A nanobody against an Aspergillus crystallin domain

The surface this nanobody covers is mostly loop and helix, with acidic side chains set beside aromatic and aliphatic ones. It belongs to a beta/gamma crystallin 'Greek key' domain-containing protein from Aspergillus.

Target sequence: MRSSSFLILATALLPSAFARILSEVGTLYSGPNANGYKQWAKIDGRCRRLNPRLAENVGSLYIGEGASCDLFEDTRCEKYVYEVKPTGEDNLFDSGVGYISNSVRCDYFKDVYRVQDF

Starting nanobody: QVQLVETGGGSVQAGDSLTLSCAASERIDDNSVIGWYRQVPGKEREPVAALILWKGRTNYADSVEGRFTISRDNAKNTMYLRMSSLKPEDTAVYYCAATKIDRLSGLFQYWGQGTQVTVSS

Here is the predicted structure of the unmutated complex.
């Protein structure tokens, strides 16, 4: 009975994965503050090469709660540079990261996967 | 901690040239990106030029490409922005910055205090 009540409370405190309205993509822009050419990156843990207009020219990146995007210097997500956390970065040129990025990998945090499998 | 100091700002006429200097208090590691940025009061700071030290590659904002040149003198721990064909639209406070990129420790960034450039018609 107490274990059942505890499980009910834990379930009631966690939104369902689909009720959270999780973003399916991170969004990259060639200019700061969501300006310029746009590329989407699906949040699926797979490496994506940046389009030529964004390669070494990433001005901003936005990602919803529960996920982050890693930026890499190479085109195969092997040379890690920087993690963009929720809710994103308005200006990746301020740090120089936007000048050196050539691939991106976006994924949900591990705790999102545990709740989503729930 | 690295300190950056900009010099060389001033007032000039449209069409003139001006070179900004950015002196670093110690050597900037080759795993760094150095850059120049500018800000007009009431507007967001914008990138102007960057030099990726380990690649020797430069990037320029579209508005300055062909007119501005970023460079570094390793012997003097000094970075430069050579500006030619200046326009009134180039009027701003110019900042230098250096970002050390360490895959294990993350980013370490340093900014200068800024130097005013004023370009009259």
């Amino acid at each position: 009975m107490r274990s059942s009540s505890f499980l009910i409370l834990a379930t009631a405190l966690l939104p369902s994965a689909f009720a959270r309205i999780l973003s399916e993509v991170g969004t990259l822009y060639s200019g700061p503050n969501a300006n310029g050419y746009k590329q989407w990156a699906k949040i699926d843990g797979r490496c994506r090469r940046l389009n030529p207009r964004l390669a070494e020219n990433v001005g901003s990146l936005y990602i919803g709660e529960g996920a982050s995007c890693d930026l890499f210097e190479d085109t195969r997500c092997e040379k890690y540079v920087y993690e963009v956390k929720p809710t994103g970065e308005d200006n990746l040129f301020d740090s120089g990261v936007g000048y050196i990025s050539n691939s991106v990998r976006c994924d949900y945090f591990k705790d999102v996967y545990r709740v989503q499998d729930f | 901690q690295v300190q950056l100091v900009e010099t060389g700002g001033g007032s000039v006429q449209a069409g003139d040239s001006l070179t900004l200097s950015c002196a670093a208090s110690e050597r900037i590691d080759d795993n760094s990106v150095i850059g120049w940025y500018r800000q007009v009061p009431g507007k967001e700071r914008e990138p102007v030029a960057a030099l990726i030290l380990w690649k020797g590659r430069t990037n320029y904002a579209d508005s300055v490409e062909g007119r501005f040149t970023i460079s570094r003198d390793n012997a003097k721990n000094t970075m430069y922005l050579r500006m030619s064909s200046l326009k009134p639209e180039d009027t701003a406070v110019y900042y230098c910055a250096a970002t050390k990129i360490d895959r294990l420790s993350g980013l370490f960034q340093y900014w200068g205090q800024g130097t005013q450039v004023t370009v009259s018609s």

The structures and binding effects described here are computed predictions, not experimental findings. Numbering runs sequentially along each chain, without an antibody scheme. Every replacement is in the binder, and each candidate is compared with the parent sequence, the best design so far.

At the outset, the binder's CDR2 faces the target's E56, E73, Y99 and I100. Its framework meets target F93 and D94, while CDR3 reaches target Y82, D94, S95, V97 and I100.

What comes of N to D at position 59, T to N at 99 and R to G at 103? N59 hydrogen-bonds to the target's E56 backbone and rests on its Y99, T99 bonds to the target's S95 backbone, and R103 grazes target K79 and Y80. Predicted affinity decreases sharply. The candidate cannot be placed reliably, though the new acid near target E56 may bring repulsion.

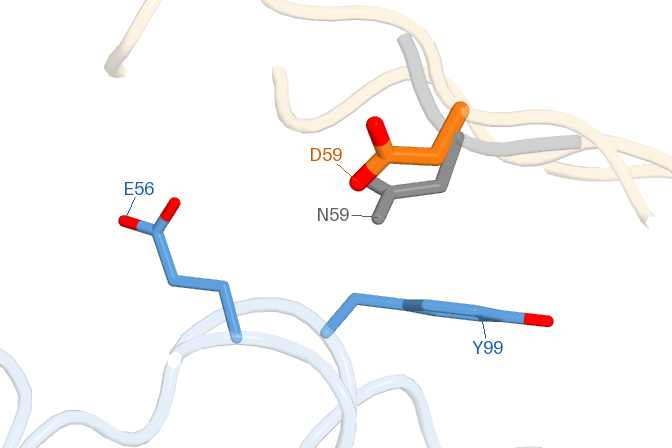
N to D at 59, overlaid on the parent's pose near target E56 and Y99, with the old side chain gray, the new one orange and target residues blue. Only one of the repeated predictions is pictured each time, with dashes for its possible hydrogen bonds; the discussion ignores those that don't recur across predictions.

How about K to N at position 55, L to F at 107 and Q to Y at 109? K55 forms salt bridges with target E56 and E73, L107 lies against target Y82 and V97, and Q109 bonds to the target's D94 backbone. This is a far poorer predicted binder, with no dependable pose. Losing a positive charge between the glutamates is one plausible cost.

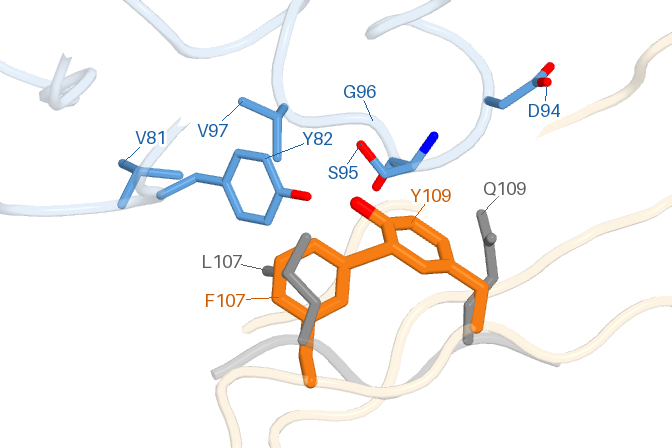
L to F at 107 and Q to Y at 109, overlaid on the parent's pose near target Y82, D94 and V97.

What about K to R at position 55, T to V at 99 and R to K at 103? These residues respectively pair with the target's glutamates, bond to its S95 backbone and brush its K79 and Y80. Predicted affinity is much lower, and the binding geometry is uncertain. Both charges survive, so shape or the lost threonine hydroxyl may matter.

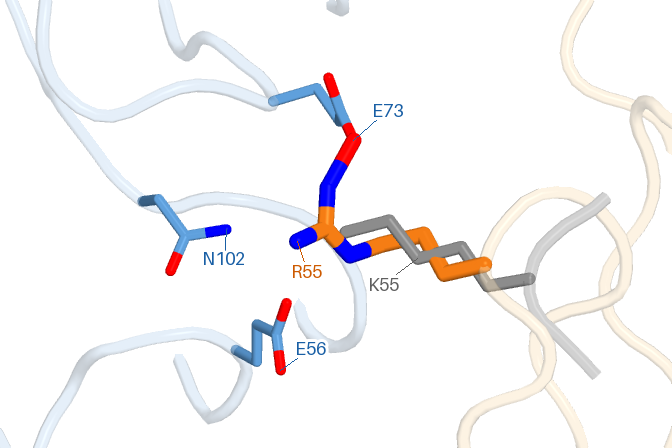
K to R at 55, with target E56, E73 and N102.

Does the model favor I to M at position 52, R to K at 57 and R to F at 103? I52 sits against target Y99 and I100, R57 pairs with target E56 and bonds to the Y99 backbone, and R103 is peripheral. The combination is predicted to weaken binding greatly. No trustworthy complex emerges to show which replacement is responsible.

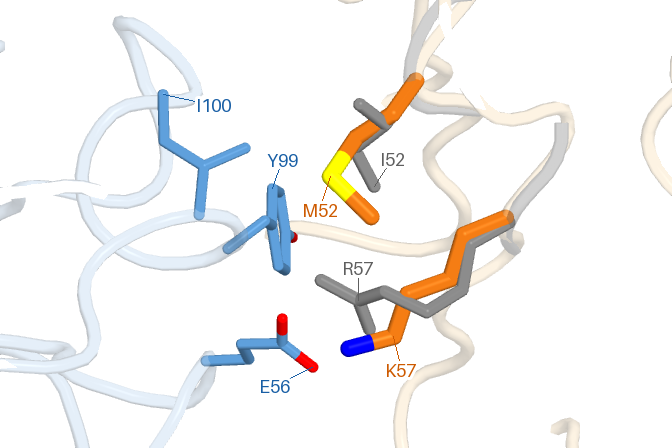
R to K at 57 and I to M at 52, overlaid on the parent's pose near target E56, Y99 and I100.

What happens with T to K at position 99, R to A at 103 and L to R at 107? In the parent, these CDR3 residues meet target S95, the edge of K79 and Y80, and Y82 and V97, respectively. Predicted affinity decreases steeply, leaving no credible pose. A long lysine may fit badly where threonine sat close to the target's backbone.

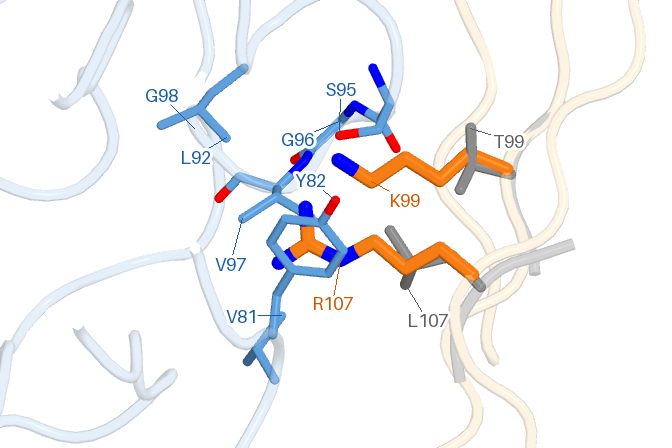
L to R at 107 and T to K at 99, overlaid on the parent's pose near target Y82, S95 and V97.

Where do W to L at position 54, R to N at 57 and Q to H at 109 lead? W54 hydrogen-bonds to target E73 and leans on I100, R57 pairs with target E56, and Q109 bonds to the target's D94 backbone. The candidate is far inferior by the computed score, and its placement is unresolved. Leucine has no hydrogen-bond donor in its side chain and asparagine no charge, so both glutamates probably lose partners.

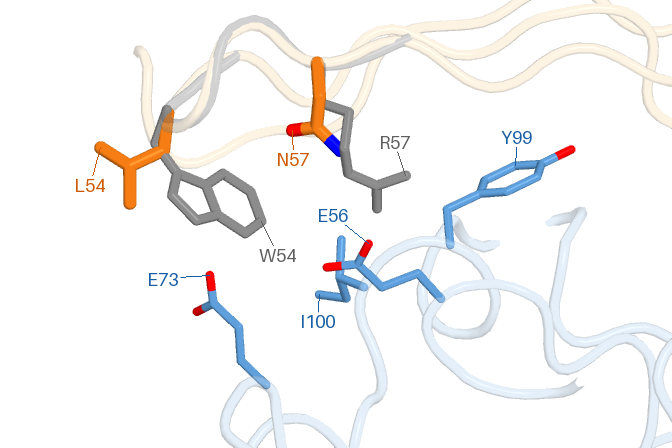
R to N at 57 and W to L at 54, overlaid on the parent's pose near target E56, E73 and I100.

How do A to G at position 50 and L to I at 107 fare? A50 touches target Y99, and L107 touches target Y82 and V97. Predicted affinity is far lower, without a convincing pose. Glycine removes the methyl group that met the tyrosine and may loosen the backbone, although its effect is not isolated.

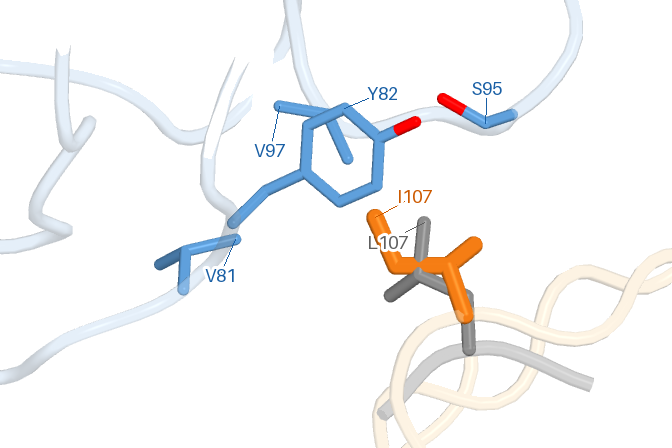
L to I at 107, overlaid on the parent's pose near target Y82 and V97.

What follows from V to P at position 33 and L to Q at 107? V33 in CDR1 rests on target G96, and L107 on target Y82 and V97. The result is a much poorer predicted binder that the model cannot position securely. Proline restricts the backbone and might distort CDR1.

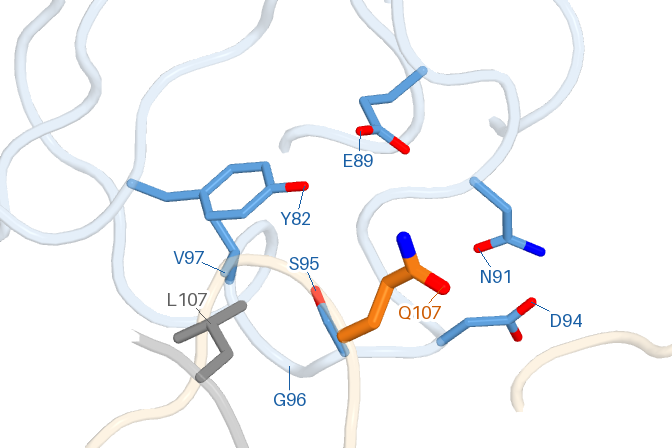
L to Q at 107, overlaid on the parent's pose near target Y82, S95 and V97.

What is the effect of I to L at position 52, L to E at 107 and Q to E at 109? I52 meets target Y99 and I100, L107 meets target Y82 and V97, and Q109 bonds to the target's D94 backbone. Predicted affinity decreases greatly. No reliable structure results, but the added glutamates could be repelled by target D94.

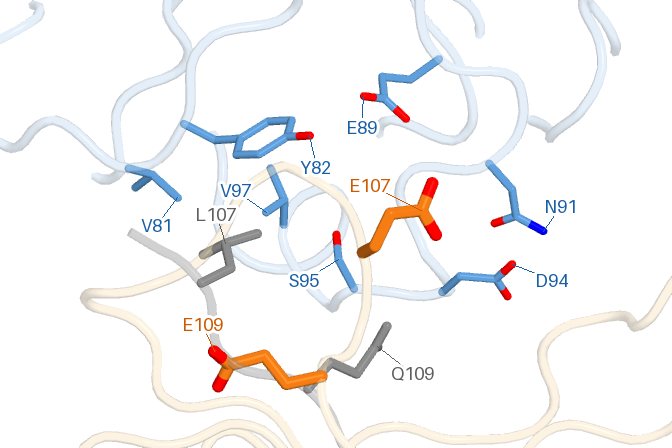
L to E at 107 and Q to E at 109, overlaid on the parent's pose near target Y82, D94 and V97.

How about I to V at position 52 with S to R at 105? I52 lies against target Y99 and I100, while S105 has no consistent partner. Predicted affinity increases greatly, and this becomes the parent sequence. V52 keeps only the I100 contact, and R105 finds no lasting one, so the contacts do not explain the gain.

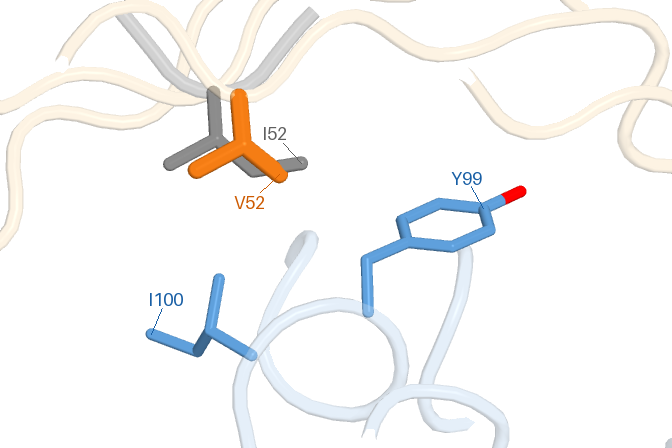
I to V at 52, with target Y99 and I100.

What do A to Y at position 50, R to H at 57 and R to H at 103 bring? A50 touches target Y99, R57 pairs with target E56, and R103 skims target Y80. They are predicted to weaken binding severely, and no pose is dependable. Tyrosine may crowd the space alanine fills, and mostly neutral histidine is a poor salt-bridge partner.

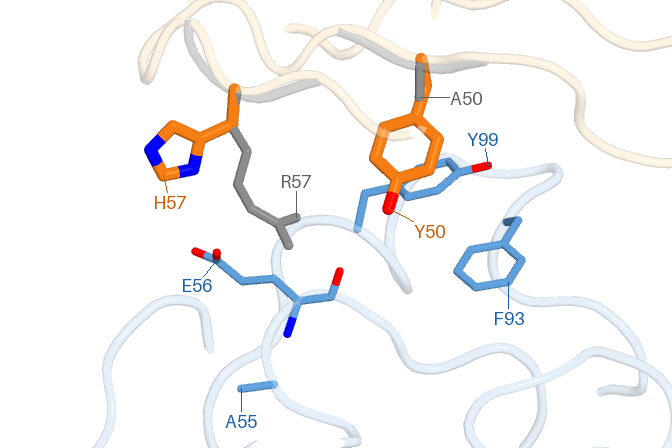
A to Y at 50 and R to H at 57, overlaid on the parent's pose near target E56, F93 and Y99.

What about R to K at position 57, I to R at 101 and L to K at 107? R57 pairs with target E56, I101 rests on target I100, and L107 on target Y82. Predicted affinity is higher, and all three replacements carry forward. K57 keeps the salt bridge, R101 forms one with target E73, and K107 only grazes target D94 and S95.

The pose also shifts. Binder V52, N59 and L104 gain contacts with target Y99, N57 and G96, respectively, while binder Y37 and R45 let go of target D94 and binder T99 loses its bond to S95. Extra positive charge plausibly suits this acidic surface, but no single replacement can be credited. Lysine at 57 also appeared in a much poorer candidate, so its context evidently matters.

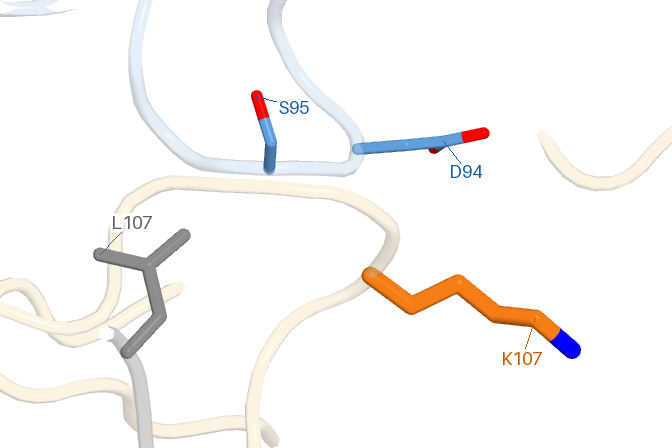
L to K at 107, with the old binder overlaid on the new pose near target D94 and S95.

What comes of R to Y at position 105 and K to S at 107? R105 now lies against target Y82, and K107 brushes target D94 and S95. Predicted affinity is about the same, so the parent stays. Y105 and S107 make equivalent contacts, suggesting that neither position strictly needs a charge.

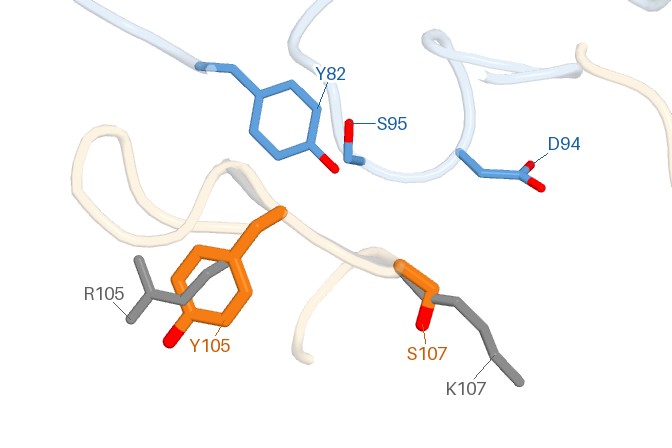
R to Y at 105 and K to S at 107, with target Y82, D94 and S95.

How do R to P at position 105 and G to P at 106 fare? R105 meets target Y82, and G106 makes a backbone-to-backbone hydrogen bond with target S95. This is a far poorer predicted binder. P105 still touches Y82, but the S95 bond disappears, and binder K55 no longer nestles against target E73. Proline lacks a backbone NH and cannot adopt many glycine conformations, which likely contributes.

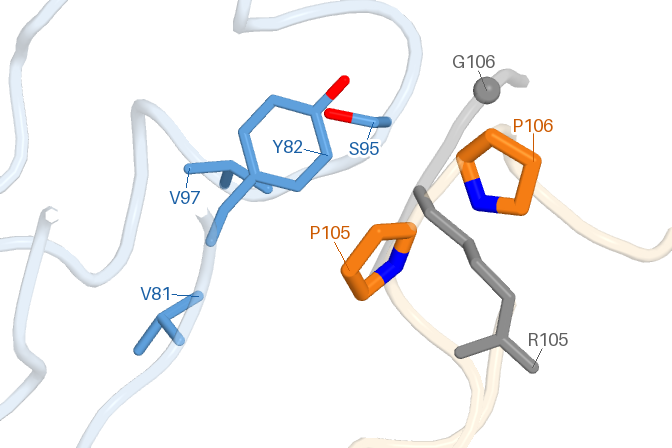
R to P at 105 and G to P at 106, with target Y82, S95 and V97.

What happens with V to I at position 33 and G to D at 56? V33 now only skims target Y99 and I100, and binder G56 has no consistent contact. Predicted affinity increases, making this the parent sequence. I33 settles against target G96, D56 finds no regular partner, and binder V52 loses target Y99. The larger isoleucine may fill the space beside the target's glycine, though the aspartate could contribute indirectly.

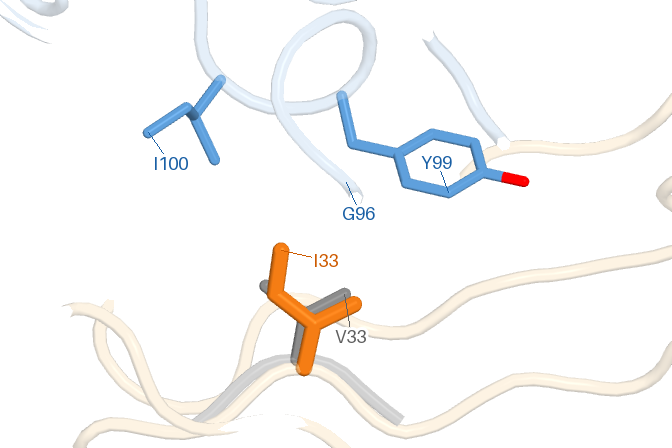
V to I at 33, with target G96, Y99 and I100.

What follows from I to V at position 33 and R to S at 105? I33 rests on target G96, while R105 lightly touches target Y82 and S95. Predicted affinity is much lower, and the parent stays. V33 loses G96, S105 keeps the faint contacts, and binder G106 loses its backbone bond to target S95. A long side chain at 105 may help shape CDR3, but the two effects cannot be separated.

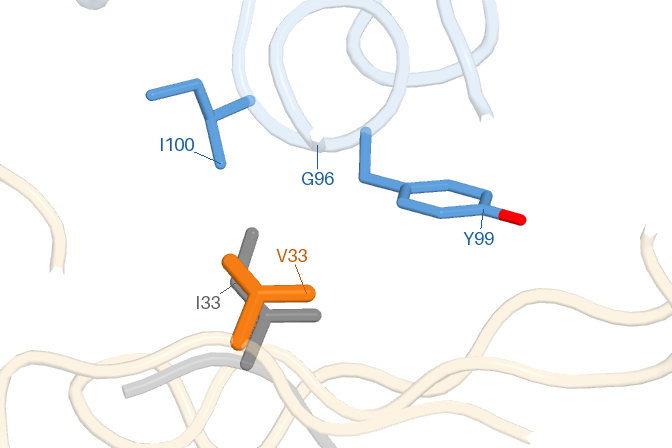
I to V at 33, with target G96, Y99 and I100.

The best design overall carries I33, V52, D56, K57, R101, R105 and K107. It is a far better predicted binder than the start, with a confidently modelled interface.

Final sequence: QVQLVETGGGSVQAGDSLTLSCAASERIDDNSIIGWYRQVPGKEREPVAALVLWKDKTNYADSVEGRFTISRDNAKNTMYLRMSSLKPEDTAVYYCAATKRDRLRGKFQYWGQGTQVTVSS

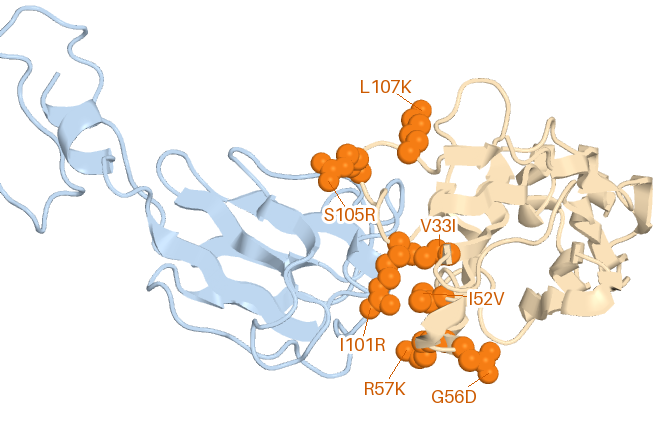
The final complex, with the target pale blue, the binder pale orange and side chains that differ from the start as orange spheres.

For this target, the predictions favor positive charge facing its glutamates: binder K55 and K57 at E56, and K55 and R101 at E73, where W54 adds a hydrogen bond. They favor close nonpolar fits against target G96, Y99 and I100, supplied by binder I33, A50, V52, W54 and L104. Polar N59 bonds to target E56 and N57. Backbone bonds from binder G106 and F108 hold target S95 and D94, with framework Y37 and P47 at target F93.

The predictions disfavor prolines at binder positions 33, 105 and 106, acids at 59, 107 and 109, loss of charge at 55 or 57, and glycine or tyrosine at 50. Position 105 does best with a large side chain, and every candidate that replaces R103 fares poorly despite its slight contacts. Since replacements always come in groups, these are tendencies of combinations and remain unproven for any single residue.